# A Nanobody Against a 25-like Lysozyme Family Protein from *Francisella philomiragia*

Target, a 25-like lysozyme family protein (possibly one domain of it): MAYDRETGKQINDYIANIKQQITEILQTPKTTRLKNRKYGCELYKLIDKPINEQLKREVVRIVYEAIVEQLSQVKVLQVLVEVEFGKLVIHIEFEVNNQIDNTDVAIGNIYG

Starting nanobody, the reference at the outset, numbered sequentially along the chain: EVQLVESGGGLVQAGGSLRLSCVASGIIDDDDQMAWYRQPPGNERDWVATIFLGFTNYADSVKGRFTVSRDNAKNTLYLQMNSLEPEDTATYYCWDPFDRIWGQGTLVTVSS

Folding the sequences together gives this model.
């Protein structure tokens, strides 16, 4: 186990901050922040829907919309959705400052 | 099984234009992510453009010169390439991230 991800390099810190922002946006239901009710995303609307290919496409749409609205500096190359151990795992590949990177965001079994 | 076939490549002088096509053997529509990549001679594949619903993203090197679009009735993805430069010389591939399928590529050569 290493701490090199927090070494203080300015570019690495910026990319890590972007990944953190993506994670927080996707894990925050819209209207839960008192000072910014547009913050977050609408993944909570999928809570009671069956997990199938159409649901995965809806997840992709919601992720693109959230990033376009809230992280205009981030260019999405692709979004993939997998189901692992009853959770949705959202893989986002993106470009920022001419660097391509990716991050995974886990959303519980939609209830959790 | 879905297959992707690119066409429209060729030799063109700098400043010229080409339109590439990618025909899918299965049905594609607006909620399918599709992308163009290119592989310059002796280099890795580089992302060029992504289309999903009404969202388009472009690598900075092609923004303003290239336009990605699709015609769902023809199951065809397009890349309109204007103001071509010698550094655009590459084999161009279409990519379907959902099915994880690459086309076989079409070569574009831009002479000065």
């Amino acid at each position: 186990m290493a701490y090199d991800r927090e070494t203080g390099k300015q570019i690495n810190d910026y990319i890590a901050n972007i990944k953190q922002q993506i994670t927080e946006i996707l894990q925050t239901p819209k209207t839960t922040r008192l000072k910014n009710r547009k913050y977050g995303c609408e993944l909570y609307k999928l809570i009671d829907k069956p997990i199938n290919e159409q649901l995965k496409r809806e997840v992709v749409r919601i992720v693109y919309e959230a990033i376009v609205e809230q992280l205009s500096q981030v260019k999405v190359l692709q979004v993939l959705v997998e189901v692992e151990f009853g959770k949705l795992v959202i893989h986002i590949e993106f470009e920022v400052n001419n660097q391509i990177d990716n991050t995974d965001v886990a959303i519980g079994n939609i209830y959790g | 099984e879905v297959q992707l076939v690119e066409s429209g490549g060729g030799l063109v002088q700098a400043g010229g234009s080409l339109r590439l096509s990618c025909v899918a053997s299965g049905i594609i529509d607006d909620d399918d992510q599709m992308a163009w990549y290119r592989q310059p001679p002796g280099n890795e594949r580089d992302w060029v453009a992504t289309i999903f619903l009404g969202f388009t993203n472009y690598a900075d090197s092609v923004k303003g010169r290239f336009t990605v679009s699709r015609d769902n009735a023809k199951n065809t993805l397009y890349l309109q390439m204007n103001s071509l430069e010698p550094e655009d010389t590459a084999t161009y591939y279409c990519w379907d991230p959902f099915d994880r399928i690459w086309g076989q590529g079409t070569l574009v050569t831009v002479s000065s």

The structures and effects described here are computed, not measured: plausible predictions from a structural model that no experiment has checked.

## Step 1: F52E

F52, in CDR2 of the binder, packed against V60, R61 and Y64 on a target helix. The mutation replaced its aromatic ring with a shorter, negatively charged side chain.

Carrying F52E, the binder was predicted to attach far less firmly, and the reference was kept. The model settled on no reliable placement, so no new contacts can be read. A likely reason is that a charge is poorly suited to a site lined by V60 and the ring of Y64, even with R61 nearby.

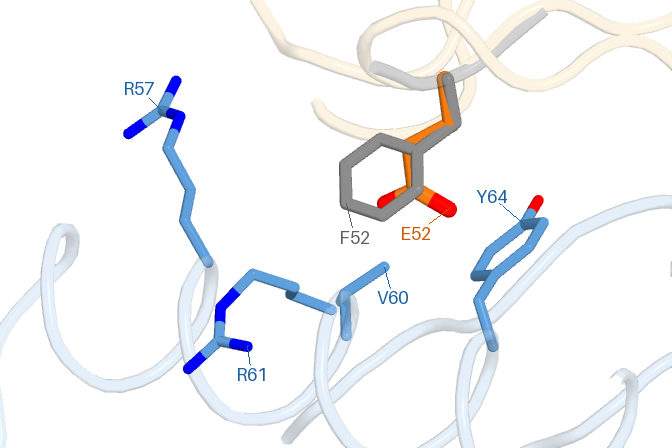
F52E laid onto the earlier design's pose, with the old side chain in gray, the new one in orange and the target's R57, V60, R61 and Y64 in blue. Each close-up shows one of several predicted models, with close polar atoms joined by dashes; the text goes by what most predictions agree on, which may be fewer bonds.

## Step 2: T50Y/F52W/Y58Q/W95H

Three of these positions lie in CDR2. The side chain of T50 hydrogen-bonded to the backbone of target L77 and packed on that residue, F52 covered V60, R61 and Y64, and Y58 used its own backbone to hydrogen-bond to K75. In CDR3, W95 hydrogen-bonded to Q78.

The combination was predicted to impair binding severely, so the reference stayed. No dependable pose emerged. Added bulk at positions 50 and 52 may have contributed, but the four effects cannot be separated.

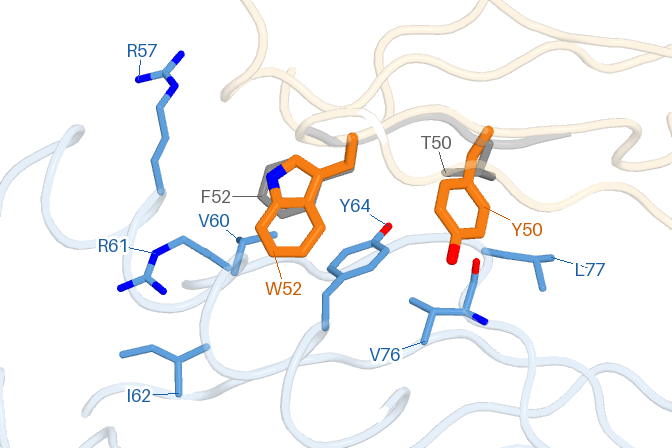
F52W and T50Y laid onto the earlier pose, near target residues V60, R61, Y64 and L77.

## Step 3: Q33D/F52Y/N57R/F98I

Q33, in CDR1, packed on V60, Y64 and V79 of the target and hydrogen-bonded to both Y64 and the backbone of V79. F52 held its place on the helix. N57 packed on K75 and hydrogen-bonded to the backbone of V76, while F98, in CDR3, packed on E53 and R57.

Annotation for the binder: Q33D/F52Y/N57R/F98I was predicted to make it bind the target much worse. The reference did not change. The variant's contacts could not be resolved. One plausible factor is the negative charge of D33 beside V60 and V79, though any of the four mutations could have done the harm.

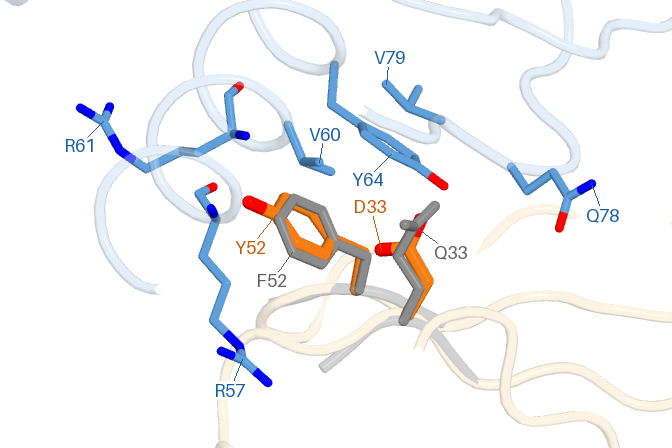
Q33D and F52Y laid onto the earlier pose, near target residues V60, R61, Y64 and V79.

## Step 4: Q33V

This mutation tested position 33 alone. It exchanged the polar Q33, with its packing on V60, Y64 and V79 and its two hydrogen bonds, for a smaller, purely hydrophobic residue.

With Q33V in place, the binder was predicted to fall far short of the reference, which was retained. The model gave no trustworthy arrangement of the new interface. Valine's side chain cannot form hydrogen bonds, so losing those to Y64 and V79 is a likely cause.

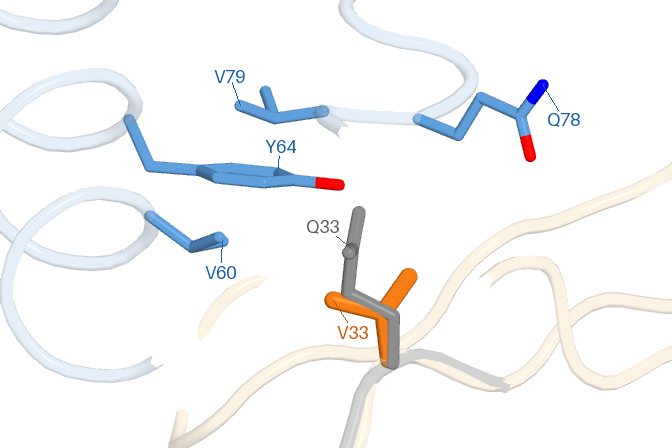
Q33V laid onto the earlier pose, beside target residues V60, Y64, Q78 and V79.

## Step 5: T50L/F52D/L53Q/F98V

T50 hydrogen-bonded to the backbone of L77 and packed on that residue, F52 covered the V60, R61 and Y64 surface, L53 packed on R61, and F98 lay against E53 and R57.

Carrying these four mutations, the binder was expected to attach far less firmly, and none was carried forward. Its placement remained uncertain. The charge introduced by F52D may again have suited the site badly, but its share of the loss is unknown.

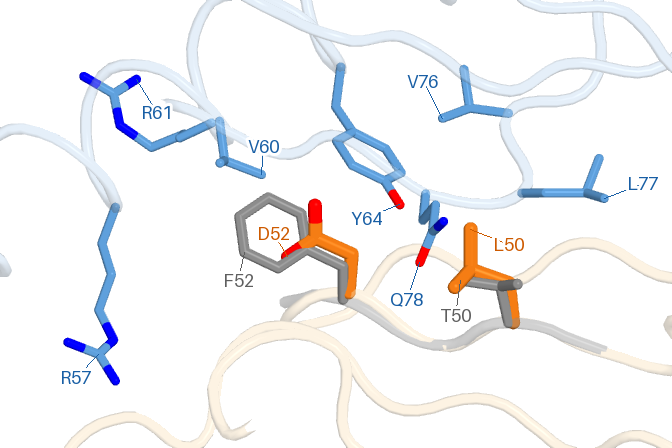
F52D and T50L laid onto the earlier pose, near target residues V60, R61, Y64 and L77.

## Step 6: W95Q

W95, in CDR3, hydrogen-bonded to Q78 on a target strand. Glutamine is also able to hydrogen-bond, but it is smaller and has no aromatic ring.

W95Q was predicted to impair binding by a wide margin, and the reference stood. Here the model did give a readable interface: Q95 only grazed Q78, Q33 gained packing on Q78, and F98 lost its packing on R57. The smaller side chain probably could not replace the tryptophan's contact.

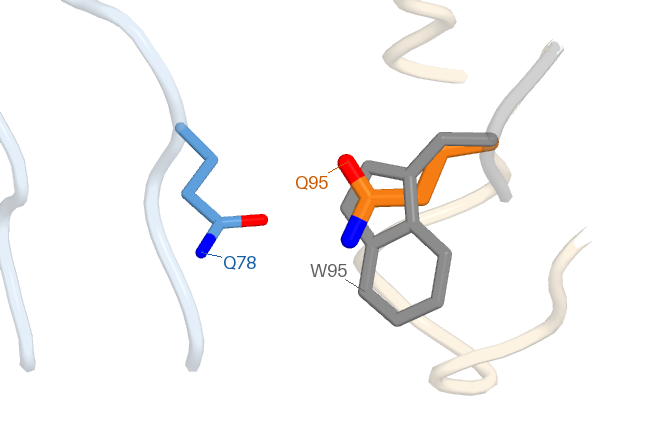
W95Q beside target residue Q78.

## Step 7: D31N/T50I/F52H/A59Y

D31, in CDR1, formed a salt bridge with R57. T50 engaged L77, F52 packed on the helix, and A59, late in CDR2, made only slight contact with K75.

Annotation for the binder: these mutations were predicted to make it bind the target much worse, leaving the reference as it was. No clear binding pose was found. D31N removes a negative charge that had faced R57, which may have weakened the contact, but the other three changes confound the result.

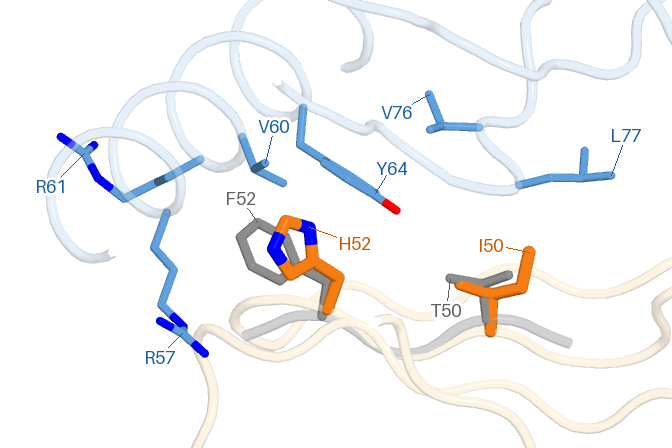
F52H and T50I laid onto the earlier pose, near target residues V60, R61, Y64 and L77.

## Step 8: Q33D/T50F/F55T/A59Q

Q33 and T50 had their contacts with Y64, V79 and L77. F55, in CDR2, packed on Y64, E65 and V68 of the target helix, and A59 lightly met K75.

With this set in place, the binder was predicted to underperform the reference greatly, so nothing was adopted. The new contacts stayed undefined. F55T gives up an aromatic ring and much of its packing surface, one possible contributor among four.

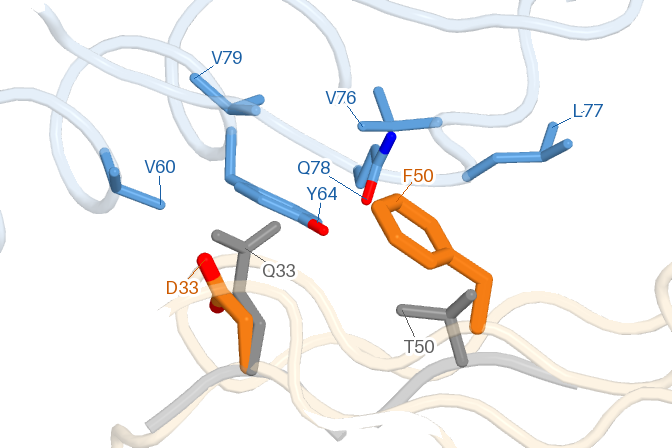
Q33D and T50F laid onto the earlier pose, near target residues V60, Y64, L77 and V79.

## Step 9: P97N

P97, in CDR3, packed on target Q78. Asparagine brought a polar side chain to the same position.

Carrying P97N, the binder was predicted to attach far less firmly, and the proline was kept. N97 did gain a hydrogen bond to the backbone of V79, and F98 gained packing on V60. Against that, F98 left E53 and T50 lost its packing on L77. These changes do not fully explain so large a drop.

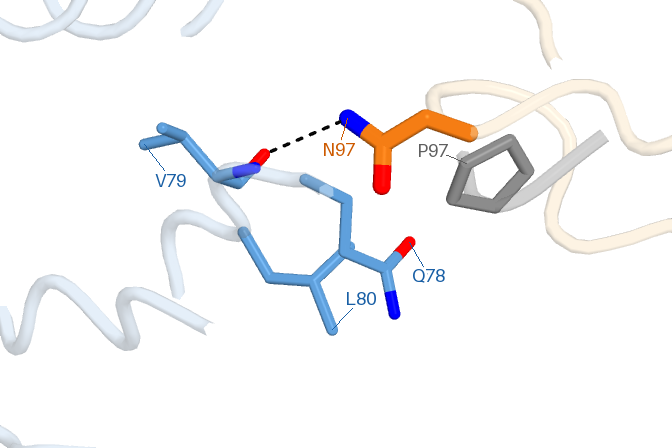
P97N near target residues Q78, V79 and L80.

## Step 10: F52D

This mutation tested aspartate alone at position 52, where F52 packed on V60, R61 and Y64.

F52D was predicted to impair binding severely, and the reference was unchanged. The model was unsure where the variant would sit. As with glutamate, a small charged group probably makes a poor substitute for an aromatic ring here.

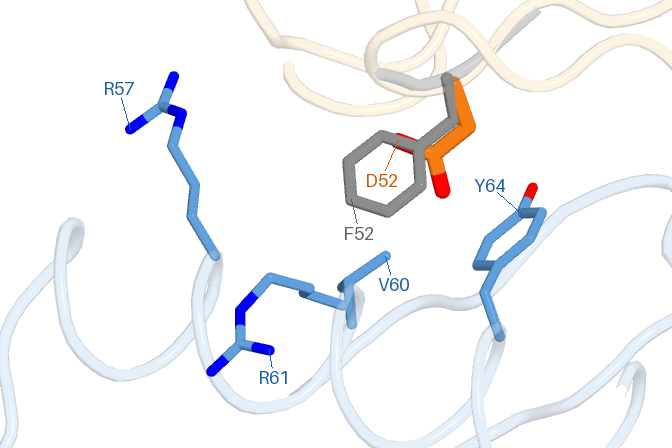
F52D laid onto the earlier pose, near target residues R57, V60, R61 and Y64.

## Step 11: Q33W/T50F/F52D/W95N

Each replaced residue had a direct role: Q33 at Y64 and V79, T50 at L77, F52 on the V60, R61 and Y64 surface, and W95 at Q78.

Annotation for the binder: this combination was predicted to make it bind the target much worse. The reference remained in force. No new interface could be read with confidence. F52D was predicted to be harmful by itself and may account for part of the loss; the rest cannot be assigned.

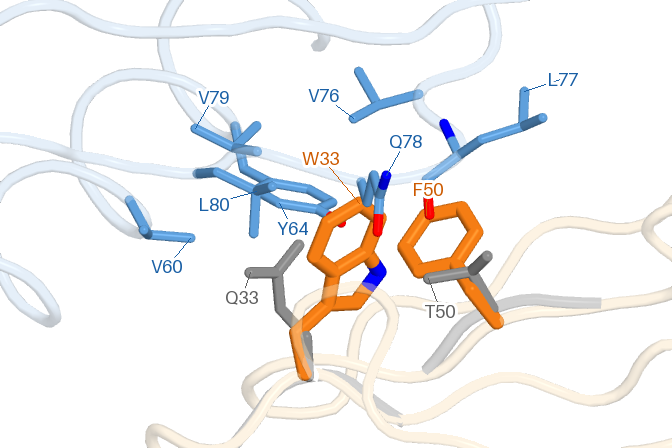
Q33W and T50F laid onto the earlier pose, near target residues V60, Y64, L77 and V79.

## Step 12: T56I

T56, in CDR2, had no lasting contact with the target. The mutation replaced a polar side chain with a larger hydrophobic one.

With T56I in place, the binder was predicted to outperform the reference, and it became the new reference. I56 made no lasting contact with the target either, so the contacts do not explain the gain.

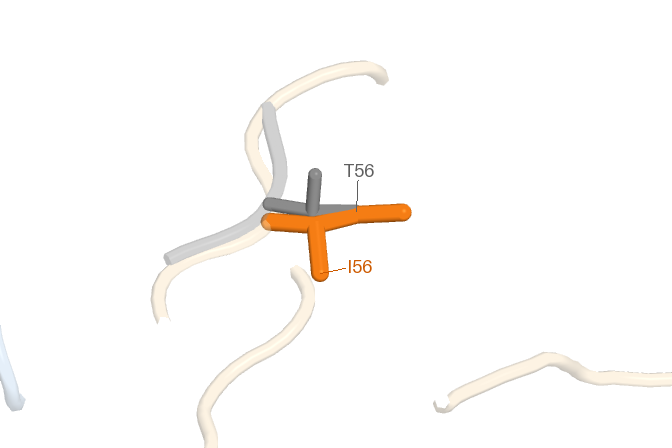
T56I, with no target residue close enough to be drawn.

## Step 13: T50D/F52T/N57L/P97A

Starting now from the design with I56, this step altered T50 at L77, F52 on the helix, N57 at K75 and the backbone of V76, and P97 at Q78.

Carrying the four mutations, the binder was expected to attach far less firmly, and the I56 design stayed the reference. Its pose was not resolved. F52T sacrifices an aromatic surface, a plausible part of the loss, though not one that can be isolated.

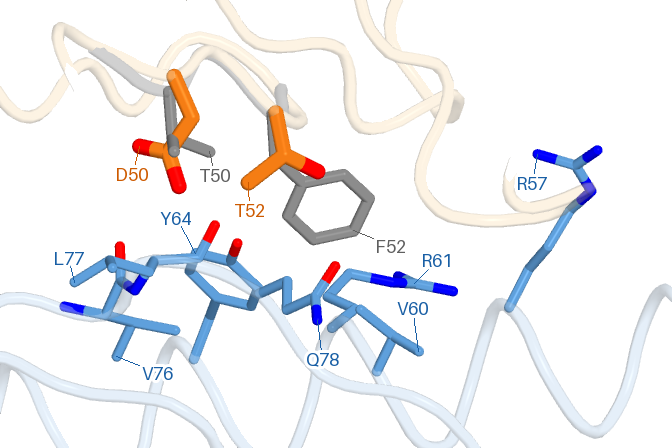
F52T and T50D laid onto the earlier pose, near target residues V60, R61, Y64 and L77.

## Step 14: F52W

Here F52, packed on V60, R61 and Y64, gave way to a larger aromatic residue, with no other change.

F52W was predicted to impair binding greatly, so phenylalanine was retained. W52 packed on R61, Y64 and E65, no longer on V60. Elsewhere, D31 lost a backbone hydrogen bond to R57, L53 its packing on R61, and F55 its packing on Y64. The extra size probably disturbed the neighboring contacts.

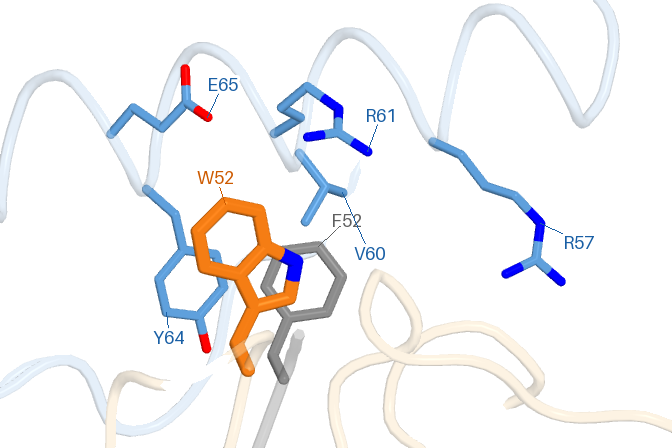
F52W near target residues V60, R61, Y64 and E65.

## Step 15: D32N/N57L/Y58F/F98W

D32, in CDR1, formed a salt bridge with R57. N57 contacted K75 and V76, Y58 hydrogen-bonded to K75 through its backbone, and F98 packed on E53 and R57.

Annotation for the binder: the combination was predicted to make it bind the target much worse, and the reference held. The model offered no firm contacts. D32N removes the charge that had paired with R57, a possible but unisolated cause.

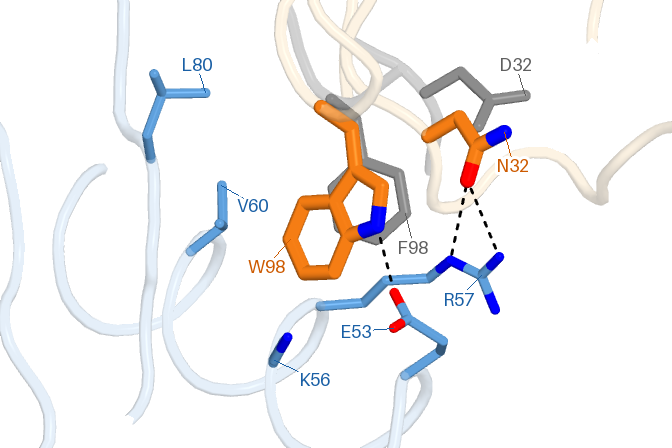
F98W and D32N near target residues E53, R57 and V60.

## Step 16: D32G/L53I/F55L/F98Y

D32 paired with R57, L53 packed on R61, F55 packed on Y64, E65 and V68, and F98 rested on E53 and R57.

With these mutations in place, the binder was predicted to fall well below the reference, which was kept. Its new contacts were too uncertain to describe. D32G also removes the charge facing R57, and that may have mattered, but three other changes came with it.

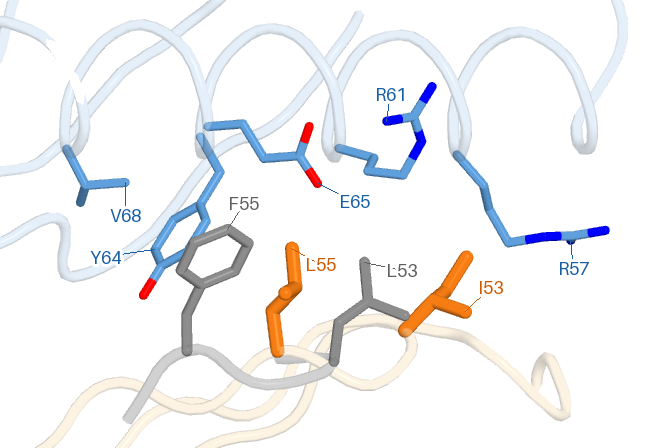
F55L and L53I near target residues R61, Y64, E65 and V68.

## Step 17: Y58F/P97E/F98W/R100S

Y58 hydrogen-bonded to K75 through its backbone, P97 packed on Q78, and F98 packed on E53 and R57. R100, in CDR3, formed a salt bridge with target E82.

Carrying this set, the binder was predicted to attach far less firmly, and no part of it was adopted. Its position on the target was left unsettled. R100S leaves E82 without its positively charged partner, one likely contributor among several candidates.

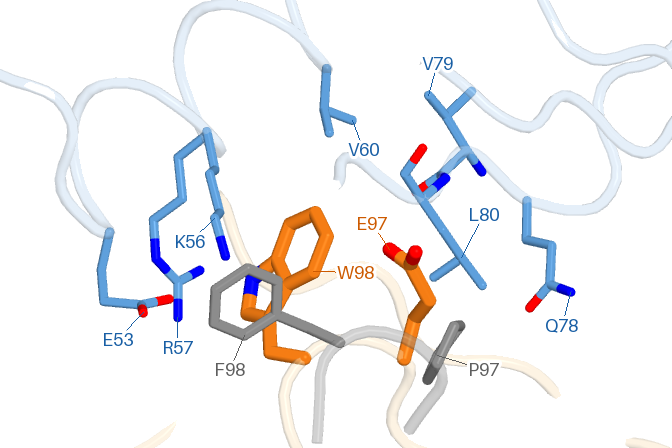
F98W and P97E laid onto the earlier pose, near target residues E53, R57, V60 and Q78.

## Step 18: L53R/F55Y/N57A/D99R

L53 packed on R61, and F55 on Y64, E65 and V68. N57 packed on K75 and hydrogen-bonded to the backbone of V76. D99, in CDR3, had no steady contact.

The combination was predicted to improve binding, and all four mutations joined I56 in the new reference. R53 still packed on R61. Y55 packed on Y64, V68 and V76, and its side chain hydrogen-bonded to the backbone of V76. There were costs: A57 hardly met K75 and V76, W47 lost packing on E95, and R99 lay near the like-charged R57. The tyrosine's new hydrogen bond may have offset the one lost with N57, but no mutation can be credited alone.

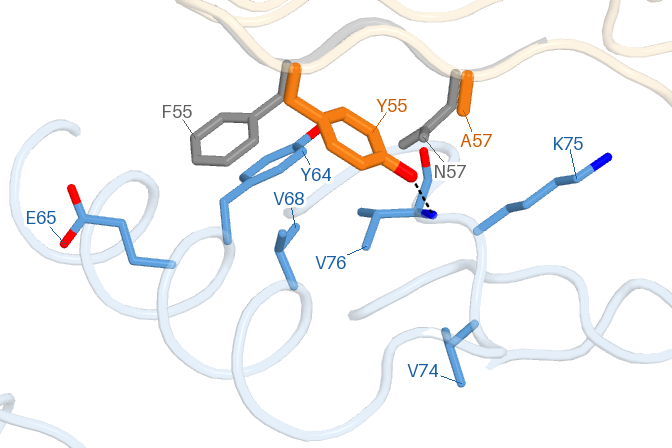
F55Y and N57A near target residues Y64, V68, K75 and V76.

## The final design

The best design overall was the one from step 18, carrying L53R/F55Y/T56I/N57A/D99R relative to the start. It was predicted to bind better than the starting nanobody.

Final nanobody: EVQLVESGGGLVQAGGSLRLSCVASGIIDDDDQMAWYRQPPGNERDWVATIFRGYIAYADSVKGRFTVSRDNAKNTLYLQMNSLEPEDTATYYCWDPFRRIWGQGTLVTVSS

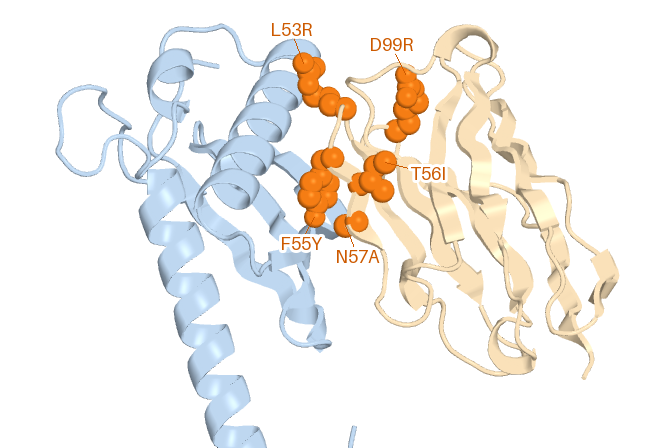
The whole final complex, with the target in pale blue, the binder in pale orange and the side chains that differ from the start as orange spheres.

## What this target wants from a binder

The predictions favor phenylalanine at position 52, packed on V60, R61 and Y64. Glutamate, aspartate and tryptophan were each predicted to do much worse there alone, so both charge and excess bulk are best avoided. Position 33 favors glutamine, which combines packing with hydrogen bonds to Y64 and V79; valine fared badly alone, and aspartate and tryptophan did so in combinations. In CDR3, W95 and P97 are best kept at Q78, since W95Q and P97N were each predicted to be harmful by themselves.

Other lessons are less certain. Threonine at position 50 both packs on and hydrogen-bonds to L77, and every set that replaced it did badly. The same is true of sets that changed F98, or the charged residues D31 and D32 facing R57 and R100 facing E82. Keeping phenylalanine at 98 and the matching charges is therefore prudent, not proven.

The outer part of CDR2 seems more adaptable. Tyrosine at 55, arginine at 53 and alanine at 57 were all accepted in the final combination, and isoleucine at 56 was predicted to help without touching the target. Even so, leucine and threonine at 55 appeared only in failing sets, which hints that an aromatic ring is useful there. R99 was tolerated near R57, but placing like charges together is not a feature to copy without testing it alone.